Sequential side-chain swaps in a nanobody against a histone deacetylase

The target was a histone deacetylase, and the binder was a nanobody. Residues are numbered sequentially along each chain, not by an antibody scheme.

Target sequence: MSHVWYVSYGSNMSSTRLACYLEGGRPPGGSRSHPGARDATPPRRSVPVDLPGTLYFAGESPQWGGGGVAFYDHDTPGWTAARGYLVTAEQFADIAAQEMHRVPEDGDPLEQVVLEPLAGGRHTAGPGRYETLVEVGRHEGLPLLTFTAPHGAEAVDHSHPAPPYLATIAEGLRESRLWDEDRIEAYVDAVTPG

Starting nanobody: EVQLVESGGGLVQTGGSLRLSCTASGSDLKDAFSGWYRQVPGTQYELVAGILDEELPVYEDSVKGRFTISRDNAKNTLYLQMNSLKPEDTGMYYCAGVPRRNGKSSWGQGTQVTVSS

Predicted starting complex, target first:
Amino acid sequence: MSHVWYVSYGSNMSSTRLACYLEGGRPPGGSRSHPGARDATPPRRSVPVDLPGTLYFAGESPQWGGGGVAFYDHDTPGWTAARGYLVTAEQFADIAAQEMHRVPEDGDPLEQVVLEPLAGGRHTAGPGRYETLVEVGRHEGLPLLTFTAPHGAEAVDHSHPAPPYLATIAEGLRESRLWDEDRIEAYVDAVTPG
Amino acid sequence: EVQLVESGGGLVQTGGSLRLSCTASGSDLKDAFSGWYRQVPGTQYELVAGILDEELPVYEDSVKGRFTISRDNAKNTLYLQMNSLKPEDTGMYYCAGVPRRNGKSSWGQGTQVTVSS
Repeated sequence: MSHVWYVSYGSNMSSTRLACYLEGGRPPGGSRSHPGARDATPPRRSVPVDLPGTLYFAGESPQWGGGGVAFYDHDTPGWTAARGYLVTAEQFADIAAQEMHRVPEDGDPLEQVVLEPLAGGRHTAGPGRYETLVEVGRHEGLPLLTFTAPHGAEAVDHSHPAPPYLATIAEGLRESRLWDEDRIEAYVDAVTPG
Repeated sequence: EVQLVESGGGLVQTGGSLRLSCTASGSDLKDAFSGWYRQVPGTQYELVAGILDEELPVYEDSVKGRFTISRDNAKNTLYLQMNSLKPEDTGMYYCAGVPRRNGKSSWGQGTQVTVSS
């Protein structure tokens, strides 16, 4: 059974939010129901992950009633609070498919892509806003992998995230970090557009 | 264009201290992010410490309690005070900054820190 660390820097840091991608359903504050993964088993472990690149918000999300969604730019210096979940390669591919509004399928090529080192630390599966896979490190001998946009923070206009989206990020931080509410608020304020 | 110049690296024994400095020109360090990265050859860059926005310091877990980041806005200089140094702190240390406007990041050329047993 091949495992990887799925690294979330956005709403999937909330275990309730991630559960929608595994079990199916609609997240609190969201408008879209997800089909769920082929294997709905919850991640056995999660760990906090500090990423050395920049978190930015761009685009618009109908799921959250408008507003920008989070992207991670590994090439621009920064600090991003994230959460790594220990998942199977199959589960990783199924989460990625649902981020692109697809139903998980047997034989997804991404299952094999994540089992090998990424050339240049990056793999772009398509033009979609979450179709670029980035290896952001290793933990306990397994790759730390995330998905983001093919663009970086400098290449697009930033947009303000909606309050329910930010609340979900804050919930994920509360679950995964030993931070009080003031620390969580300080981080969220620091990373959101002014 | 931001230009960053690091100084303060050197050879020090385990348990010792060093203070790194990074002076910026062309833009202010008080922008969106400024921080210190380190690299052991053959590895990816590792964030050591940074300042998010104007006042939020952040640290890698392995340096918490030993390293202190600070910024002197009047001198446009970022500092890293490194205490209780360990051999695993050895590496090339780079200053990096991201201006609030225009988003272009800048890196210094690095200063070597070597911690002997």

All structures and binding effects described here were computed, and none was measured.

Next to the best design so far, here the starting nanobody, the F33Y mutant was predicted to bind the target far worse. F33 lies in CDR1, where its ring packed against P77 and G78 in a loop of the target. With tyrosine there, the model gave no trustworthy placement of the binder, so the new contacts are unknown. The swap kept the aromatic ring but added a polar hydroxyl, which may have suited this largely nonpolar contact poorly. The starting design was retained.

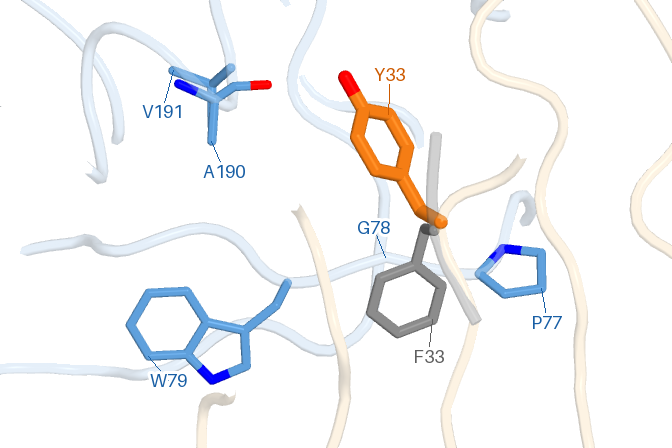
F33Y laid onto the earlier design's pose, with the old side chain in gray, the new one in orange and the target's P77, G78, W79, A190 and V191 in blue. Throughout, dashed lines are the polar contacts of just the one model drawn; the text counts only contacts that most of the models share.

The K104N mutant showed poorer predicted binding, a plain loss rather than a large one. K104 sits in CDR3, and its long side chain lay against E154 in a target loop. N104 kept only a marginal contact with that residue. Lysine is positively charged and glutamate negatively charged, so the likely cost was the loss of charge attraction along with reach. K104 was kept.

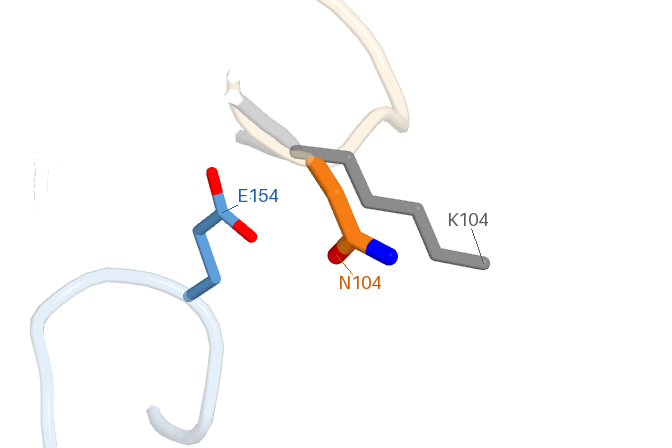
K104N in CDR3, with the target's E154.

The mutant F33L + N102K + K104Y + S105Y behaved in the predictions as a severely compromised binder. F33 had packed on the target's P77 and G78, N102 had touched E154 only lightly, and K104 had lain against E154. S105 had packed on P77 and made a hydrogen bond to E154 through its own backbone. No reliable pose was obtained for the mutant, so the fate of these contacts could not be read. Four swaps came together, three of them in neighboring CDR3 positions, and the loss cannot be assigned to any one. The best design so far was unchanged.

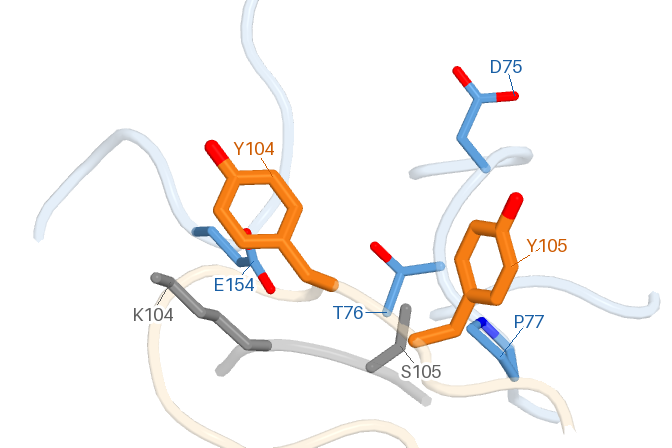
S105Y and K104Y laid onto the earlier design's pose, with the target's D75, T76, P77 and E154.

F33T + L52Q + Y59K + S105E was likely a large setback, as modelled. The swaps replaced the CDR1 phenylalanine on P77 and G78, the CDR2 leucine on the target's W79 and Y187, a CDR2 tyrosine that only grazed D50, and the small CDR3 serine beside P77 and E154. Again the binder could not be placed with confidence. Two nonpolar side chains had become polar, and a negative charge had been introduced near the target's E154; either change could have contributed, but the mutant does not separate them. None of the four swaps was carried forward.

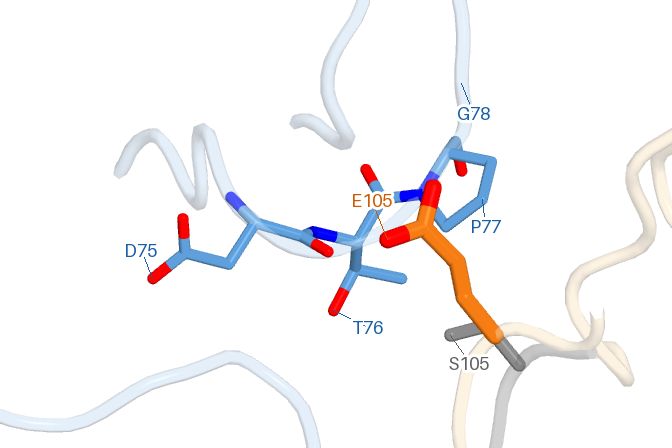
S105E laid onto the earlier design's pose, with the target's D75, T76, P77 and G78.

Next to the best design so far, the P57Y + Y59R + G103S + S105R mutant was predicted to bind far worse. P57 and Y59 in CDR2 had made only slight contacts, with the target's R183 and D50 respectively. In CDR3, G103 had brushed E154, while S105 had the firmer role, packing on P77 and holding E154 through a backbone hydrogen bond. The prediction offered no dependable arrangement for the new side chains. Three of the four positions gained considerable bulk, which may have been hard to accommodate, but the responsible swap is not known. The earlier residues were retained.

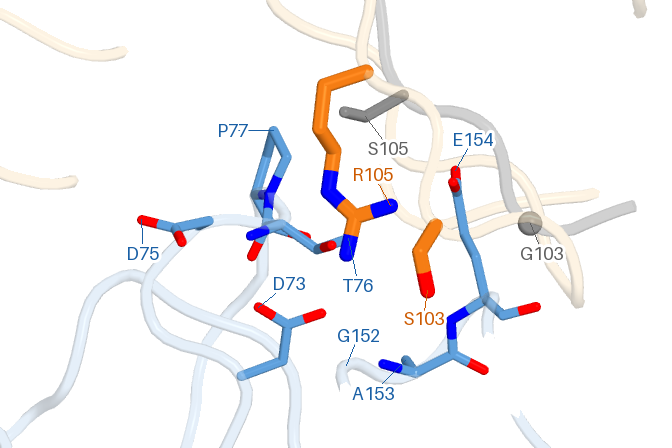
S105R and G103S laid onto the earlier design's pose, with the target's D73, D75, T76, P77, G152, A153 and E154.

The F33G mutant showed far poorer predicted binding. This swap removed the whole side chain that had packed on the target's P77 and G78. No believable pose emerged, but the loss of nonpolar contact surface is a simple likely reason. Both single swaps at this position, to tyrosine and to glycine, had now gone the same way, which suggests that the plain phenylalanine ring was closely suited to its place. F33 stayed in the design.

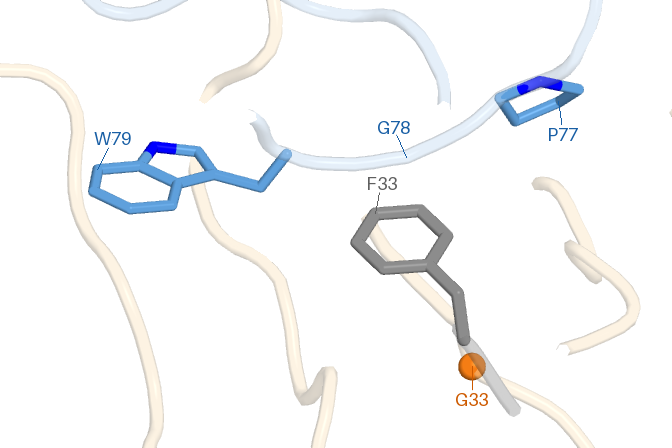
F33G laid onto the earlier design's pose, with the target's P77, G78 and W79.

The L52F mutant behaved, by prediction, as a badly compromised binder. L52 in CDR2 had packed on the target's W79 and on Y187 in a helix; F52 packed on W79 and A190 instead. Other contacts changed with it. F33 moved from P77 to W79, the side chain of Y37 lost its hydrogen bond to the backbone of P52, and D53 left A190. New contacts, including a hydrogen bond from Q44 to H74 and packing of L56 on W79, did not make up the difference. Phenylalanine is also nonpolar, so its larger size was the likelier problem. Leucine was kept.

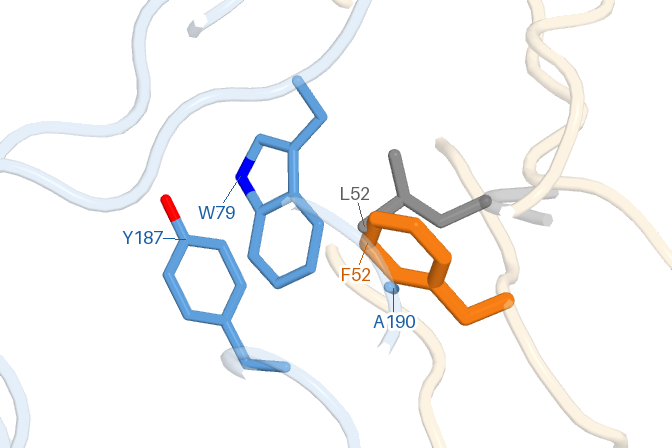
L52F in CDR2, with the target's W79, Y187 and A190.

G103N was likely a large setback in the modelled complex. G103 in CDR3 had made a slight contact with the target's E154. N103 lay only lightly against H158 and P193, and the whole binder shifted on the target. F33 exchanged P77 for W79, Y37 lost its side-chain hydrogen bond to the backbone of P52, and D53 no longer packed on A190. Q44 gained a hydrogen bond to the backbone of E135. The modest polar side chain thus seems to have brought little contact of its own while established ones were lost. The glycine remained.

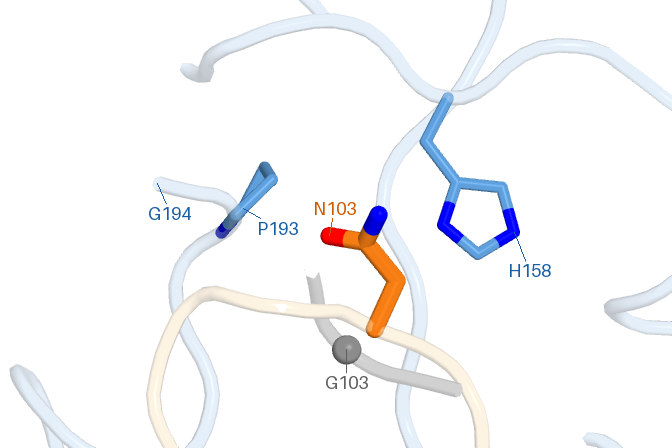
G103N with the old binder laid onto the new pose, and the target's H158, P193 and G194.

Next to the best design so far, the Y59Q mutant was predicted to bind the target far worse. Y59, in CDR2, had made no more than a light contact with the target's D50, and no confident placement was found once glutamine replaced it. So small a contact does not explain so large an effect. The aromatic ring may have mattered within the nanobody itself, but the contacts cannot confirm this. Y59 was retained.

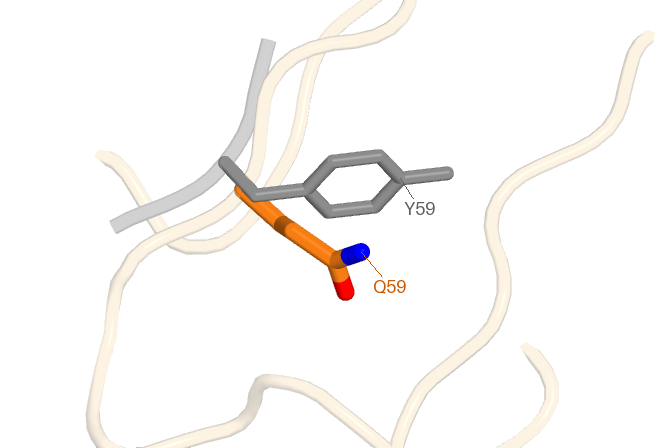
Y59Q in CDR2, where no target residue is close enough to be drawn.

The V98F mutant showed far poorer predicted binding. V98 is a CDR3 residue that packed on T76 and P77 in a loop of the target. The model did not settle on a credible pose for F98. Since both side chains are nonpolar, the greater bulk of phenylalanine is the likelier reason, with the compact valine already fitting beside P77. The swap was not carried forward.

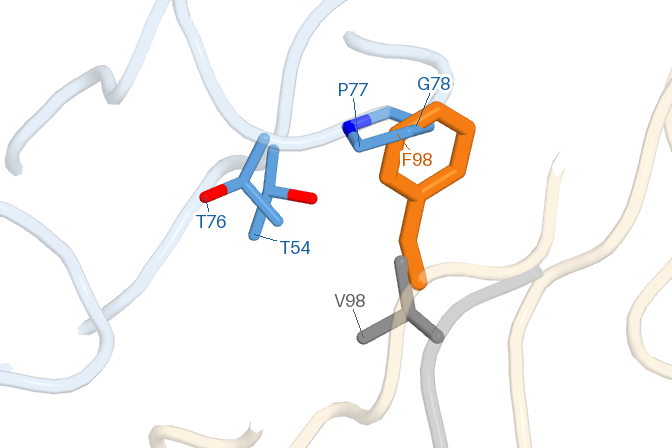
V98F laid onto the earlier design's pose, with the target's T54, T76, P77 and G78.

The mutant S34N + E55D + L56T + P57I behaved in the predictions as an improved binder, by a plain margin. S34 in CDR1 had no steady contact with the target, and neither did N34. In CDR2, E55 had been idle, whereas the backbone of D55 formed a hydrogen bond to the target's R183. L56 had packed on R183, A186 and Y187; T56 packed on W79 and R183. P57 had brushed R183, and I57 made no steady contact. The binder also shifted: F33 moved from P77 to W79, L52 from Y187 to A186, and V58 now packed on D50, while Y37 lost its hydrogen bond to the backbone of P52. The new link to R183 may have helped, but no single swap can be credited. All four were carried forward in the new best design.

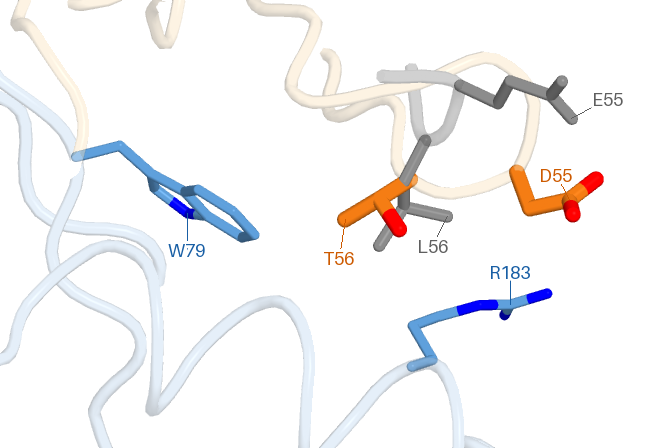
L56T and E55D with the old binder laid onto the new pose, and the target's W79 and R183.

G103Y, made on that design, was likely an improvement, again a plain one by prediction. G103 had no steady contact in the shifted pose. Y103 packed on T54, A153 and H158 of the target, a patch the binder had not held before. The pose moved again, returning F33 to P77, L52 to Y187, and the side-chain hydrogen bond of Y37 to the backbone of P52. A large aromatic side chain probably supplied contact surface that glycine lacks. G103Y became part of the best design so far.

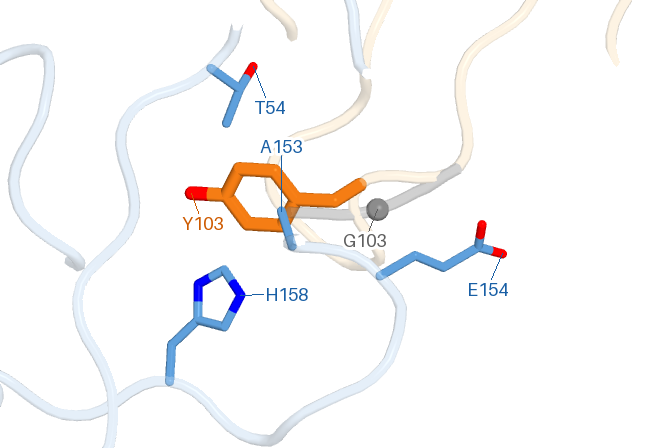
G103Y with the old binder laid onto the new pose, and the target's T54, A153, E154 and H158.

Next to the best design so far, the N102H mutant was predicted to bind far worse. N102, beside Y103 in CDR3, had only grazed the target's E154, and H102 found no steady contact at all. The binder shifted so that F33 left P77 for W79, L52 left Y187 for A186, and Y37 again lost its hydrogen bond to the backbone of P52. T56 did gain packing on W79. The contacts show what was disturbed but not why histidine disturbed it. N102 was kept.

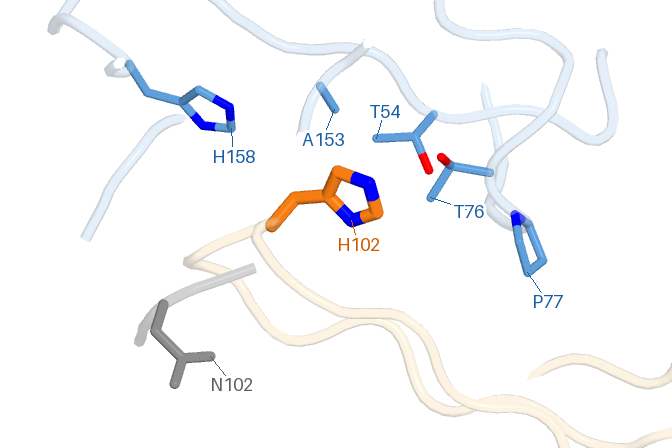
N102H with the old binder laid onto the new pose, and the target's T54, T76, P77, A153 and H158.

The F33L + L52F + V98P + Y103F mutant showed far poorer predicted binding. All four positions were in use: F33 on the target's P77 and G78, L52 on W79, Y187 and A190, V98 on T76 and P77, and Y103 on T54, A153 and H158. No pose could be trusted after the swaps. Every replacement was nonpolar, so polarity alone is no obvious explanation; size and shape may have mattered more. The separate contributions, including that of the lost hydroxyl at position 103, remain unknown. The design was left unchanged.

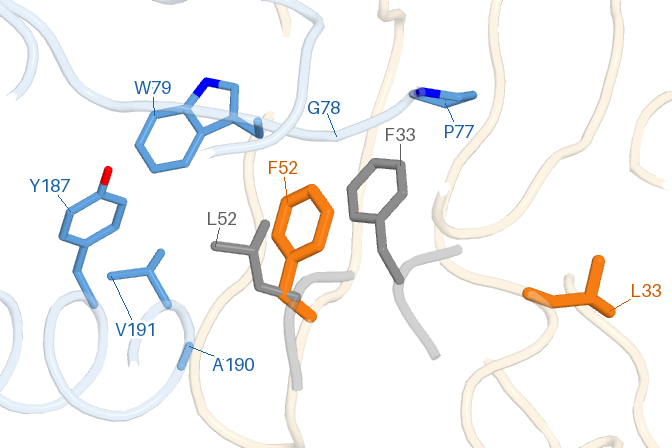
L52F and F33L laid onto the earlier design's pose, with the target's P77, G78, W79, Y187, A190 and V191.

The V58Y mutant behaved, as modelled, as an improved binder, by a plain margin. V58 in CDR2 had packed on the target's W79. Y58 kept that contact and added D50, on a neighboring stretch of the interface. T56 also gained packing on W79 and A190, while D53 lost its contact with A190. The larger aromatic side chain probably covered more of the target than valine could. V58Y was carried forward.

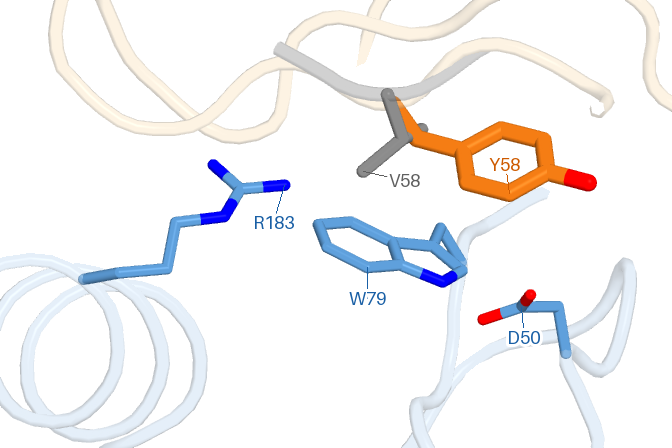
V58Y in CDR2, with the target's D50, W79 and R183.

V98F, now tried in the improved background, was likely a large setback by prediction. V98 still packed on the target's T76 and P77, as it had in the starting design, and phenylalanine again left the binder without a dependable pose. The gains made elsewhere had not created tolerance for this swap, which fits the inference that the position has little room for a bulkier side chain. Valine stayed.

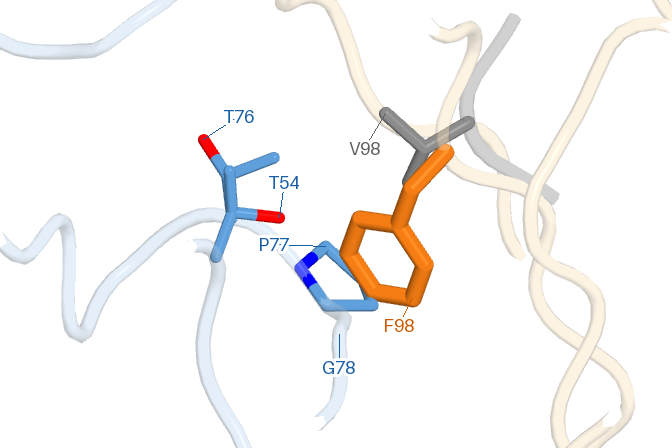
V98F laid onto the earlier design's pose, with the target's T54, T76, P77 and G78.

Next to the best design so far, the L52R mutant was predicted to bind the target far worse. L52 had packed on W79, Y187 and A190. The side chain of R52 made a hydrogen bond to the backbone of W79 and still packed on A190, but contact with Y187 was gone. T56 also lost Y187, and the salt bridge between K104 and the target's E154 disappeared. F33 gained W79, and R100 gained a hydrogen bond to the backbone of T192. A charged side chain probably suited this mostly nonpolar contact less well than leucine, despite the new hydrogen bond. L52 was retained.

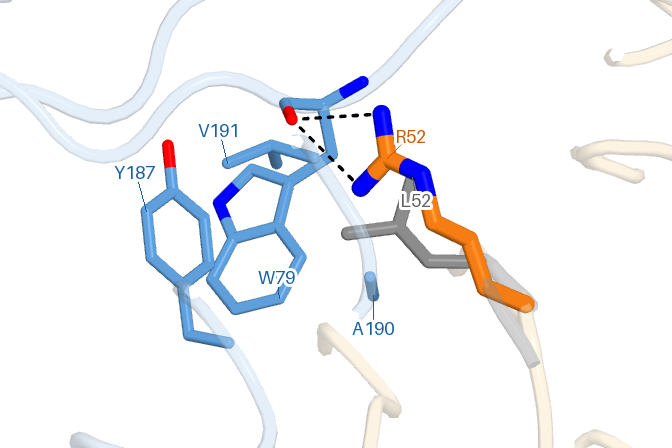
L52R in CDR2, with the target's W79, Y187, A190 and V191.

The I57T mutant showed essentially unchanged predicted binding. I57 in CDR2 held the target's R183 through a backbone hydrogen bond, and T57 did the same. Because that bond belongs to the backbone, the identity of the side chain probably mattered little between these two. R100 gained a hydrogen bond to the backbone of A190, without a visible benefit. With no advantage to either residue, isoleucine was kept.

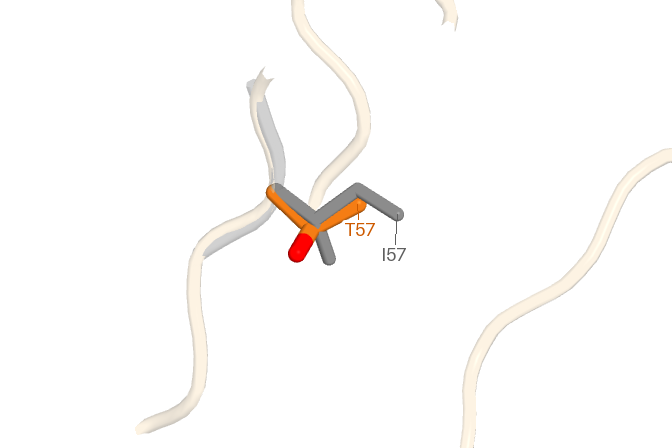
I57T in CDR2, where no target residue is close enough to be drawn.

The best design overall was therefore the V58Y mutant, which carried S34N + E55D + L56T + P57I + G103Y + V58Y relative to the start. It was predicted to bind far better than the starting nanobody, through an interface modelled with confidence.

Final nanobody: EVQLVESGGGLVQTGGSLRLSCTASGSDLKDAFNGWYRQVPGTQYELVAGILDEDTIYYEDSVKGRFTISRDNAKNTLYLQMNSLKPEDTGMYYCAGVPRRNYKSSWGQGTQVTVSS

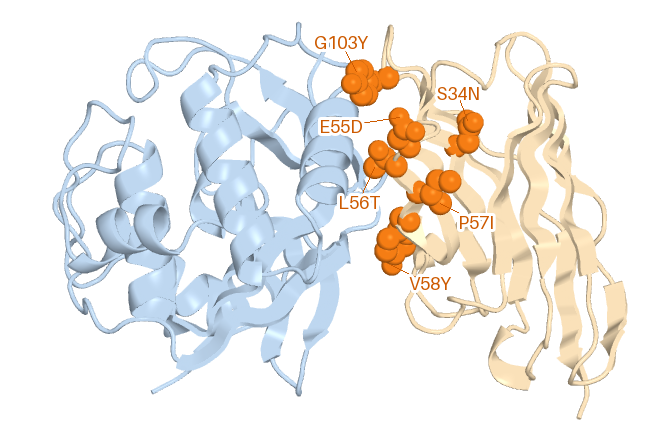
The whole final complex, with the target in pale blue, the binder in pale orange and the side chains that differ from the start as orange spheres.

The predictions favor a binder that covers the target's P77–W79 loop with closely fitted nonpolar side chains. At position 33 they favor phenylalanine: tyrosine and glycine each failed alone, while leucine and threonine failed only in company. Position 52 calls for leucine, since phenylalanine and arginine were each much worse alone. Position 98 favors compact valine over phenylalanine, a result seen in two backgrounds.

Larger aromatic side chains helped at two other places. Tyrosine at 58 reached both D50 and W79, and tyrosine at 103 filled a patch formed by T54, A153 and H158. Asparagine at 103 was much worse in the starting design, so bulk with an aromatic ring seems preferable there to a small polar group; serine and phenylalanine were tried only in combinations.

Facing E154, the predictions favor a positive side chain at 104, where lysine formed a salt bridge in the final design. N102 and Y59 are best left alone, although their slight contacts do not explain their sensitivity. S105 is also a cautious choice to keep, since tyrosine, glutamate and arginine there appeared only in mutants that failed with other swaps. Near R183, the swaps at 34, 55, 56 and 57 helped as a group, and their separate shares are unknown; at 57, isoleucine and threonine were interchangeable. What the predictions advise against is added bulk at 52 or 98, charge at 52, and any trimming or decoration of the ring at 33.